User: The target is a DUF2187 domain-containing protein from Lapidilactobacillus, possibly just one domain of it: MEITAIKIGDQFKCQVKEDMDYHFTGEVEKIYEHAVLLHIIEHDARDNENVYELNNRIVVNCKQLSAIA
The starting binder is an antibody Fv: VH: EVQLVQSGAEVKKPGDSLKISCKGSGYNFADFPVGWVRQKPGKGLEWMGIIDSVFDIIRYSPSSLGQVSISVDKSISTAYLQWSSLKASDTAMYYCARYPVFWLGDGEETKHMYWGQGTLVTVSS VL: QSVLTQPPSVSAAPGQKVTISCSGSNSKLGKRSVSWYQQLPETAPKLLIYENNKRPSGIPDRFSGSKSGTSATLGITGLQTGDEADYYCGTYSESSLTSVFGTGTKVTVL

The two are predicted to dock like this:
Amino acid sequence: MEITAIKIGDQFKCQVKEDMDYHFTGEVEKIYEHAVLLHIIEHDARDNENVYELNNRIVVNCKQLSAIA
Amino acid sequence: EVQLVQSGAEVKKPGDSLKISCKGSGYNFADFPVGWVRQKPGKGLEWMGIIDSVFDIIRYSPSSLGQVSISVDKSISTAYLQWSSLKASDTAMYYCARYPVFWLGDGEETKHMYWGQGTLVTVSS
Amino acid sequence: QSVLTQPPSVSAAPGQKVTISCSGSNSKLGKRSVSWYQQLPETAPKLLIYENNKRPSGIPDRFSGSKSGTSATLGITGLQTGDEADYYCGTYSESSLTSVFGTGTKVTVL
């Protein structure tokens, strides 16, 4: 996904293997050159502890964002 | 050239407050997270926390949460580590570090960790 | 209590090779980029290896890094007395903005 196509409030399905084990849905909170701050709004229950440690916030490169199918 | 210059050594007593500083130069200070790393006498490196001015996020290690405050003043390219009440167990060397940003694109320099020279804090009666 | 595990010490004669292991969980090491730092006596840490196996300018090629699974390795060939230092692995996630260091390894040149 190109950064110029992203708006605050947009929702994406994400894979961020560094800190999450499964796909999650994030809502865009802030936008920077090639990355966004996401609020995690849906996630697999097996990621509960990971999401707790992140306080529901994760920085994701715009190339890792996928439209919700 | 990227440089991180820390404030001088401190000798304090238990209960004293303290704010130490880390001034960055040679790069766009606000673009890179600044982290703080503690090293107690004879011990290893212990990550304390980090502040990212791009996303306005502060993260603390479990041992540092509620014990210290991390902040920045972007107008003078300076990060701070602050205690409201020092304990003898806070005796340590404190390093600041510029953390890498992998999405900035150009050059390998943005992908390197840079370290300050350290600030020795001694807390004794 | 996130920490990466390293052996406390290794030693070898000048000219020999040492390797330093660094192990951790999948989340703190396996999924992350590994860096290595050299800390000479009474000095600040210095970046030795980044992104698992890359050397910044000025670091000789006798220092090498690798990662497999949840373990990383620093190799030092042609050991010199000036290599006597503490060595730390570390990882960082720019996604979570969290960092962790290894327990440290003292290298002694015999």
């Amino acid at each position: 996904m190109e950064i110029t196509a992203i708006k605050i409030g947009d929702q994406f399905k994400c894979q961020v293997k560094e800190d999450m084990d499964y796909h999650f849905t994030g809502e865009v909170e802030k936008i920077y050159e090639h990355a966004v701050l996401l609020h995690i709004i849906e996630h697999d229950a097996r990621d509960n502890e990971n999401v707790y440690e992140l306080n529901n916030r994760i920085v994701v490169n715009c190339k890792q964002l996928s439209a919700i199918a | 050239e990227v440089q991180l210059v820390q404030s001088g050594a401190e000798v304090k007593k238990p209960g004293d407050s303290l704010k130490i500083s880390c001034k960055g130069s040679g790069y766009n200070f606000a673009d890179f997270p600044v982290g703080w790393v503690r090293q107690k006498p004879g011990k290893g490196l212990e990550w304390m926390g980090i502040i990212d001015s791009v996303f306005d996020i502060i993260r603390y290690s479990p041992s540092s949460l509620g014990q210290v405050s991390i902040s920045v003043d972007k107008s003078i390219s300076t990060a701070y580590l602050q205690w409201s009440s020092l304990k003898a167990s806070d005796t340590a060397m404190y390093y600041c570090a510029r953390y890498p940003v992998f999405w900035l694109g150009d050059g390998e320099e943005t992908k390197h960790m840079y370290w300050g020279q350290g600030t020795l804090v001694t807390v004794s009666s | 209590q996130s920490v990466l595990t390293q052996p406390p010490s290794v030693s070898a004669a000048p000219g020999q090779k040492v390797t330093i292991s660094c192990s951790g969980s999948n989340s703190k090491l396996g999924k992350r980029s590994v860096s290595w730092y050299q800390q000479l006596p009474e000095t600040a840490p210095k970046l030795l290896i980044y992104e698992n196996n890359k050397r910044p300018s000025g670091i000789p090629d006798r220092f090498s890094g690798s990662k497999s699974g949840t373990s990383a390795t620093l190799g030092i060939t042609g050991l010199q007395t000036g290599d006597e230092a503490d060595y730390y692995c570390g990882t960082y996630s720019e996604s979570s903005l969290t960092s962790v260091f290894g327990t440290g390894t003292k290298v002694t040149v015999l």
Where do they meet?

Model: The site spans the target's strands around K30, Y32, A35 to L37 and R57 to N61, the loop from V16 to M20, and a helix bearing N50 and L54. Binder residues take H: or L: for the heavy or light chain, target residues have no prefix, and numbering runs sequentially along each chain. Every structure and binding effect here comes from computation, not experiment. Each round is compared with the template, the best design so far.

User: Is the L:K31R variant a weaker or stronger partner for the target?

Model: Apparently neither; it is predicted comparable, so the template stays. In CDR-L1, L:K31 lies against K17 and E18, hydrogen-bonds to the K17 backbone and forms a salt bridge with D21. Arginine keeps the hydrogen bond and the E18 contact but loses the bridge, suggesting that this charge pair contributes little.

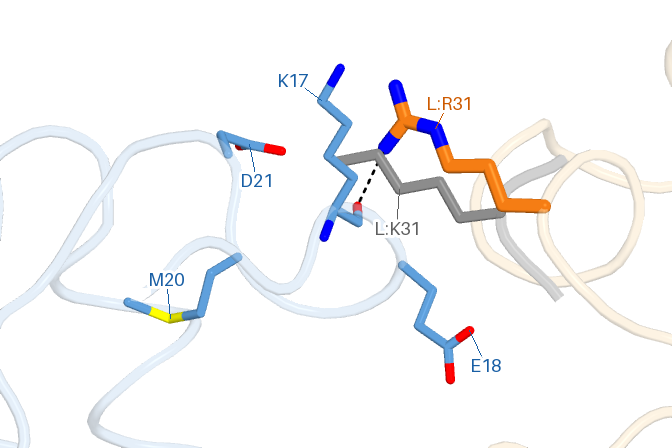
L:K31R beside K17, E18 and D21, with the old side chain gray, the new one orange and target residues blue. Here and below, any dashes link polar atoms that lie close in one sampled model; the description keeps to bonds found in a majority of the models.

User: Is H:D56N predicted to give a better binder?

Model: No, it is predicted far worse. H:D56, in CDR-H2, forms a salt bridge with K30. Asparagine is similar in size but neutral, so the lost charge is a plausible cause, though the variant cannot be placed reliably on the target.

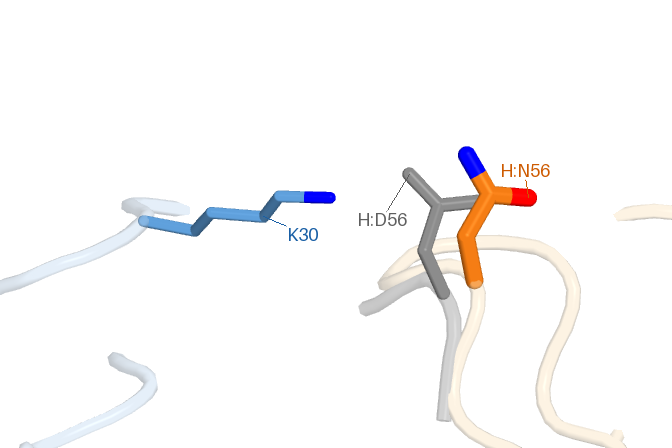
H:D56N near K30, overlaid on the template's pose.

User: Summarise the binding consequence of H:I57D.

Model: Greatly reduced binding is predicted. H:I57, also in CDR-H2, rests against L37. No dependable pose emerges with aspartate, which presumably suits a leucine neighbour poorly: it offers less nonpolar surface, and its charge is costly to shield from water.

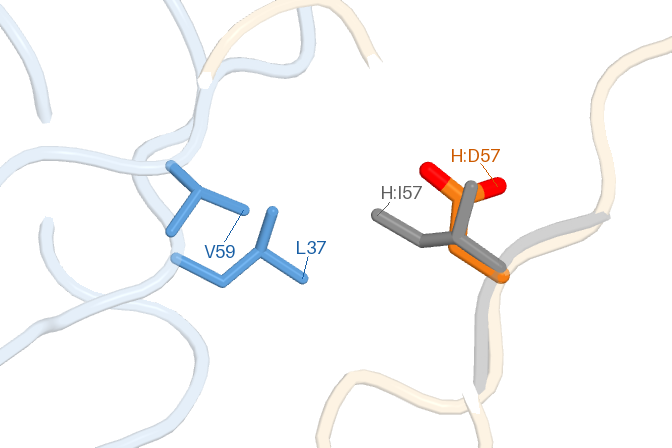
H:I57D near L37 and V59, overlaid on the template's pose.

User: Would L:S93Y + L:S96R count as affinity maturation?

Model: No, the pair is predicted to erode affinity severely. Both CDR-L3 serines hydrogen-bond to D19, and L:S93 also bonds to E18. The variant's placement is uncertain. Large side chains may not fit where small hydroxyls meet this acidic loop, but neither replacement can be blamed individually.

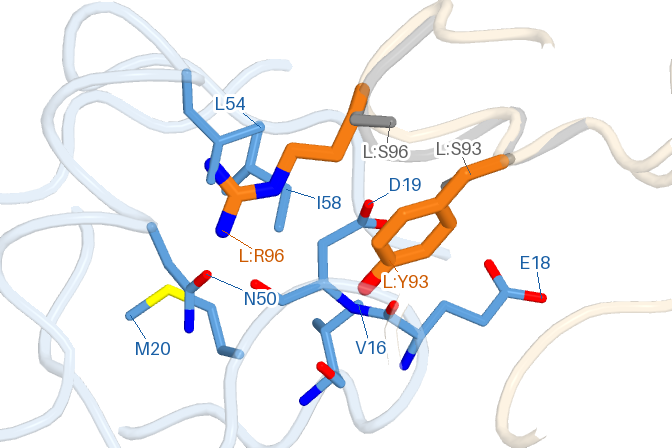
L:S93Y + L:S96R near E18, D19 and M20, overlaid on the template's pose.

User: What does H:D31E + H:R59F + H:L104G + L:S93T do to binding?

Model: Binding is predicted to become much weaker, with no trustworthy pose. In the template, H:D31 of CDR-H1 hydrogen-bonds to Y32, H:R59 of CDR-H2 bonds to the backbones of L54 and R57, H:L104 of CDR-H3 grazes Y32 and E33, and L:S93 engages the acidic loop. Phenylalanine cannot donate arginine's hydrogen bonds, but any of these replacements could contribute.

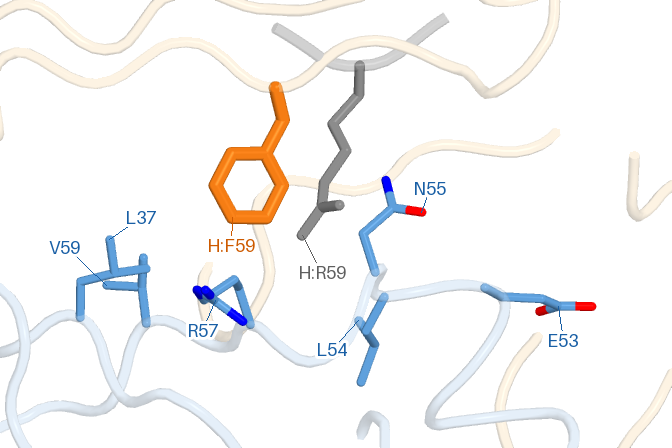
H:R59F near L54, N55 and R57.

User: Is L:S95I something I'd regret ordering?

Model: Probably; predicted binding gets far worse. L:S95, in CDR-L3, sits against I58 and hydrogen-bonds to the V59 backbone through both its main chain and its side chain. Isoleucine lacks the hydroxyl, and its branched bulk may hold the backbones apart, though its position is unresolved.

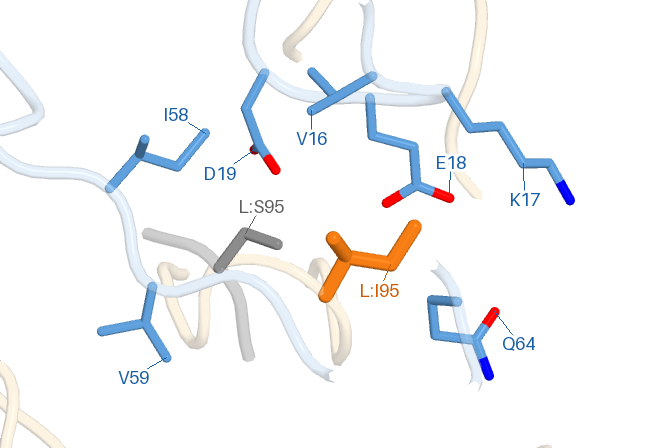
L:S95I near I58, V59 and D19.

User: Does H:L104I make a weaker or stronger partner?

Model: Much weaker, the prediction suggests, and without a credible pose. H:L104 only brushes Y32 and E33, so its contacts do not explain this. Branching closer to the backbone might disturb the shape of CDR-H3.

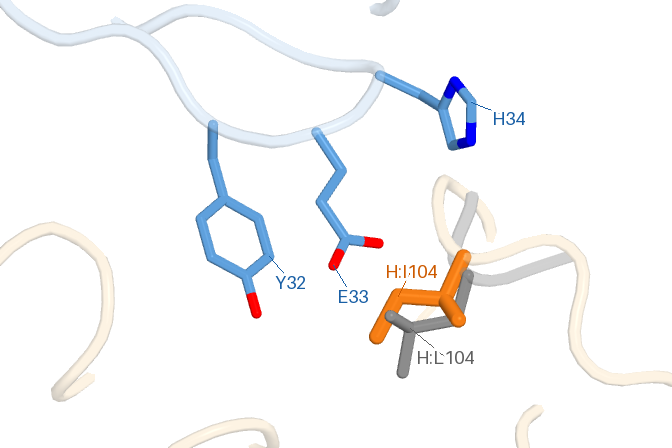
H:L104I near Y32, E33 and H34, overlaid on the template's pose.

User: Is the L:S96K variant predicted to be the better binder?

Model: No, it is predicted far worse. L:S96 nestles against D19 and hydrogen-bonds to it. Lysine could in principle pair with that aspartate, yet no convincing complex emerges. Together with the earlier arginine-containing variant, this suggests that a compact fit matters more here than opposite charge.

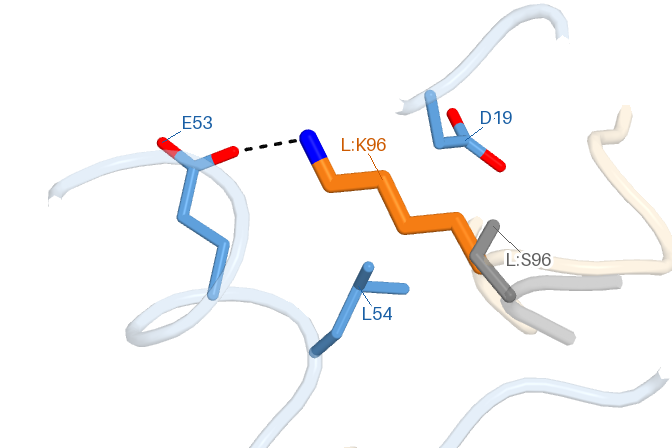
L:S96K near D19, E53 and L54.

User: Sum up the effect of H:F55W.

Model: Reduced binding is predicted. H:F55, in CDR-H2, lies across K30, Y32, A35, V36, L37 and V59, a largely nonpolar patch. Tryptophan is also aromatic, but its larger ring may not fit the same space; where it would settle is unclear.

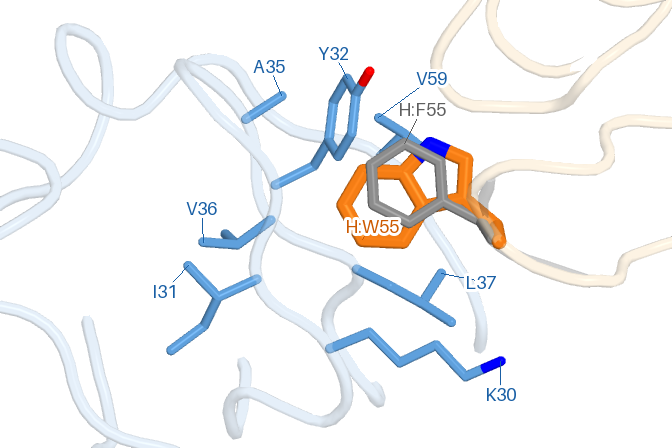
H:F55W among K30, Y32, A35, L37 and V59, overlaid on the template's pose.

User: Would H:D56W be an affinity-maturing replacement?

Model: No, predicted affinity falls sharply. Tryptophan cannot reproduce the salt bridge from H:D56 to K30, and the pose becomes unreliable. Since small asparagine also fares badly, the missing negative charge is a likelier shared cause than bulk. The starting design remains the template.

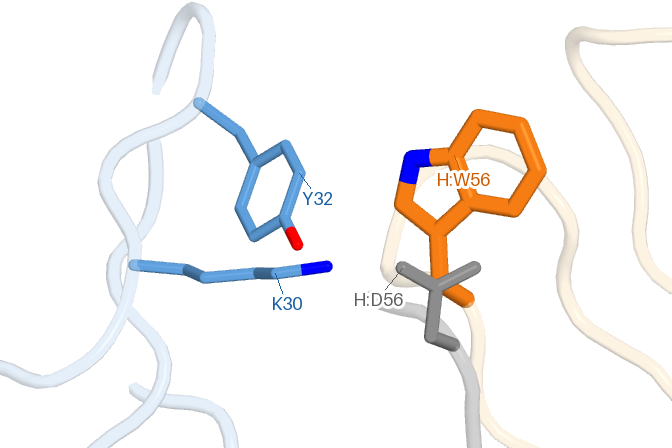
H:D56W near K30 and Y32.

User: What consequence does L:K31M have for binding?

Model: Binding is predicted to become stronger, and this variant becomes the template. Methionine still lies against K17 and E18, while giving up lysine's backbone hydrogen bond and its salt bridge to D21. A neutral side chain may sit more comfortably beside the positive K17 than lysine or arginine does.

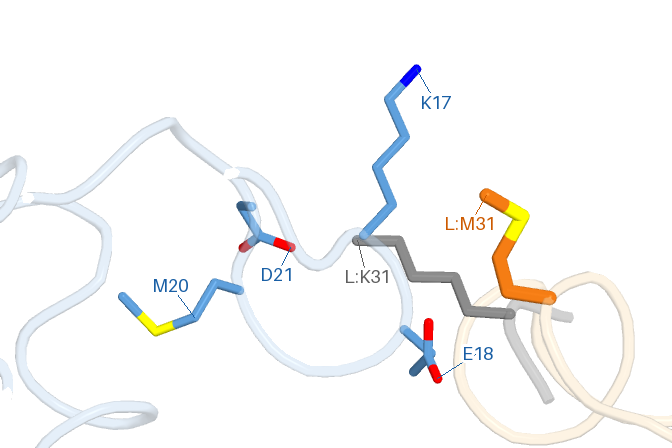
L:K31M beside K17, E18 and D21.

User: Would I regret ordering H:T110D + L:S99A?

Model: No, predicted binding improves, and both replacements enter the template. Neither position, in CDR-H3 and CDR-L3 respectively, touches the target consistently before or after. Elsewhere, H:W103 gains contact with E33. An indirect adjustment of the loops is possible, but the credit cannot be divided.

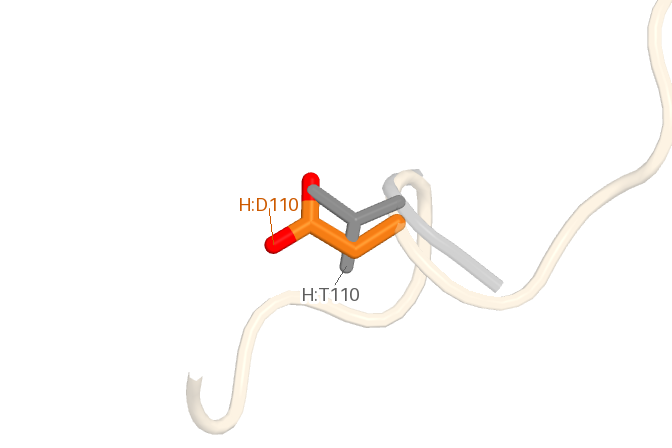
H:T110D, with no target residue close enough to be drawn.

User: Is H:E108P + L:M31K a weaker or stronger partner?

Model: Weaker, by prediction, so the template stays. The restored lysine regains its bonds to the K17 backbone and D21, while H:W103 loses contact with E33. H:108, in CDR-H3, has no lasting target contact as either residue. The result fits the earlier preference for methionine, although proline may also contribute.

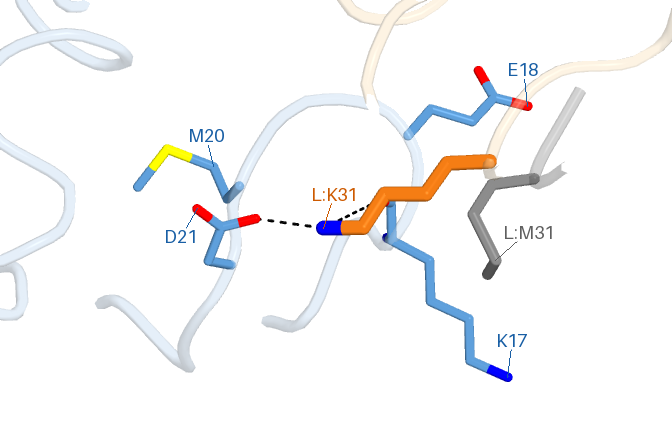
L:M31K beside K17, E18 and D21.

User: Is H:I58T + H:E108P + H:M113E + L:M31K predicted to be better?

Model: Yes, predicted better, and the whole set is carried forward. L:K31 touches K17 and pairs with D21, while none of the replaced heavy-chain residues holds a contact with the target. In CDR-L1, L:K28 gains a hydrogen bond to N50, and L:R32 gains one to the E18 backbone. This variant differs from the previous round's only by H:I58T in CDR-H2 and H:M113E in CDR-H3, so that pair accounts for the reversal, presumably indirectly.

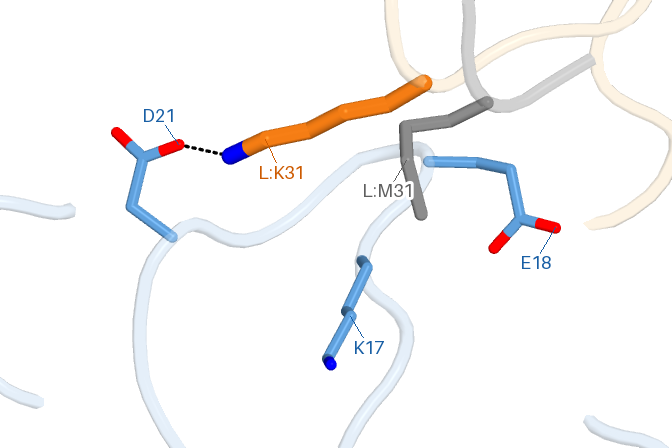
L:M31K beside K17, E18 and D21.

User: Summarise the binding consequence of L:R32G.

Model: Sharply reduced binding is predicted. L:R32 forms a salt bridge with D19, leans on E18 and hydrogen-bonds to its backbone. Glycine retains only a glancing contact with E18. The bond from L:K28 to N50 also disappears, and a new contact between H:W103 and H34 does not compensate. The arginine appears to anchor CDR-L1 on the acidic loop, so it stays.

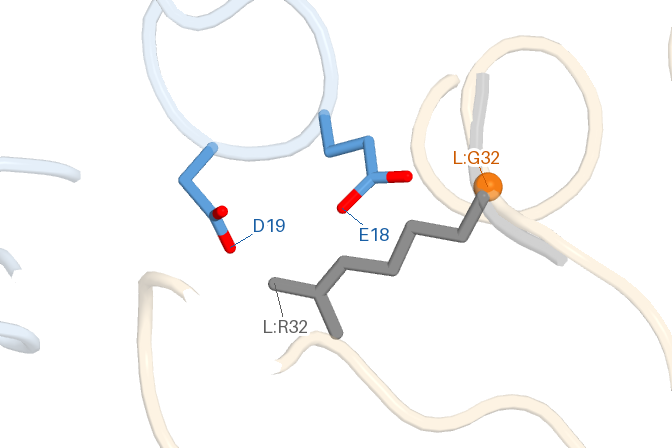
L:R32G near E18 and D19.

User: Would L:K31A be considered affinity-maturing?

Model: Yes, it is predicted to mature affinity, and it joins the template. Alanine keeps the K17 contact and gives up the D21 salt bridge. Across the interface, the H:D56 backbone gains a hydrogen bond to R57, and H:F102 gains a backbone hydrogen bond to H34 and contact with A35. Alanine and methionine each outperform lysine, suggesting that shedding the positive charge matters more than side-chain size.

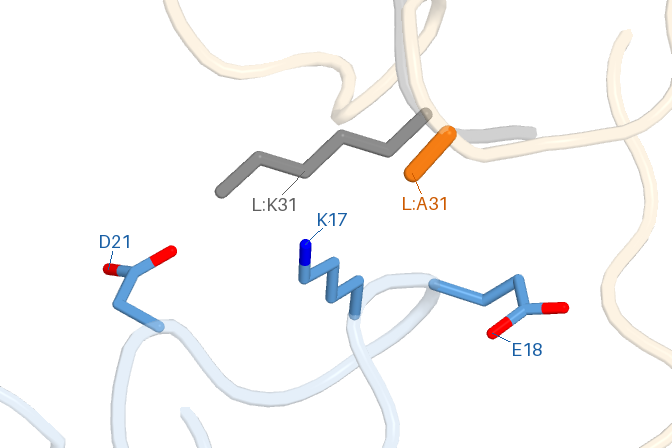
L:K31A beside K17, E18 and D21.

User: Which design comes out best overall?

Model: The best carries H:I58T + H:E108P + H:T110D + H:M113E + L:K31A + L:S99A. Its interface is confidently modelled, and it is predicted to bind far better than the start: VH: EVQLVQSGAEVKKPGDSLKISCKGSGYNFADFPVGWVRQKPGKGLEWMGIIDSVFDITRYSPSSLGQVSISVDKSISTAYLQWSSLKASDTAMYYCARYPVFWLGDGPEDKHEYWGQGTLVTVSS VL: QSVLTQPPSVSAAPGQKVTISCSGSNSKLGARSVSWYQQLPETAPKLLIYENNKRPSGIPDRFSGSKSGTSATLGITGLQTGDEADYYCGTYSESSLTAVFGTGTKVTVL

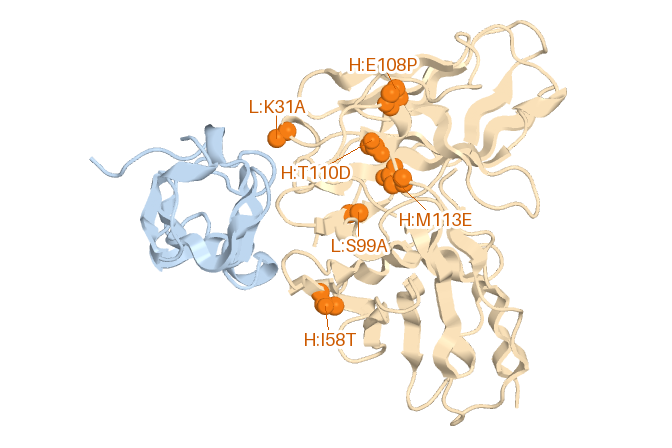
The whole final complex, with the target pale blue, the binder pale orange and side chains that differ from the start as orange spheres.

User: What does this target want from a binder?

Model: The predictions favor aromatic and aliphatic side chains on the patch around Y32, A35, L37 and V59. H:F55 suits it better than tryptophan, H:F102 and H:W103 cover it alongside H34, and H:57 prefers isoleucine to aspartate. H:56 favors aspartate, although its starting salt bridge to K30 is absent from the final model. H:D31 bonds to Y32 and H:R59 to the L54 and R57 backbones, but neither is tested alone.

At the acidic loop, the predictions favor L:R32 against E18 and D19, small hydroxyls at L:S93 and L:S96, and a neutral residue at L:31 beside K17. L:S95 supplies a close fit to the V59 backbone.

They argue against enlarging those serines, stripping the charge from H:D56 or L:R32, and assuming that a conservative swap such as H:L104I is harmless. Replacements away from the contact surface can help, but an available salt bridge, like that to D21, does not guarantee stronger predicted binding.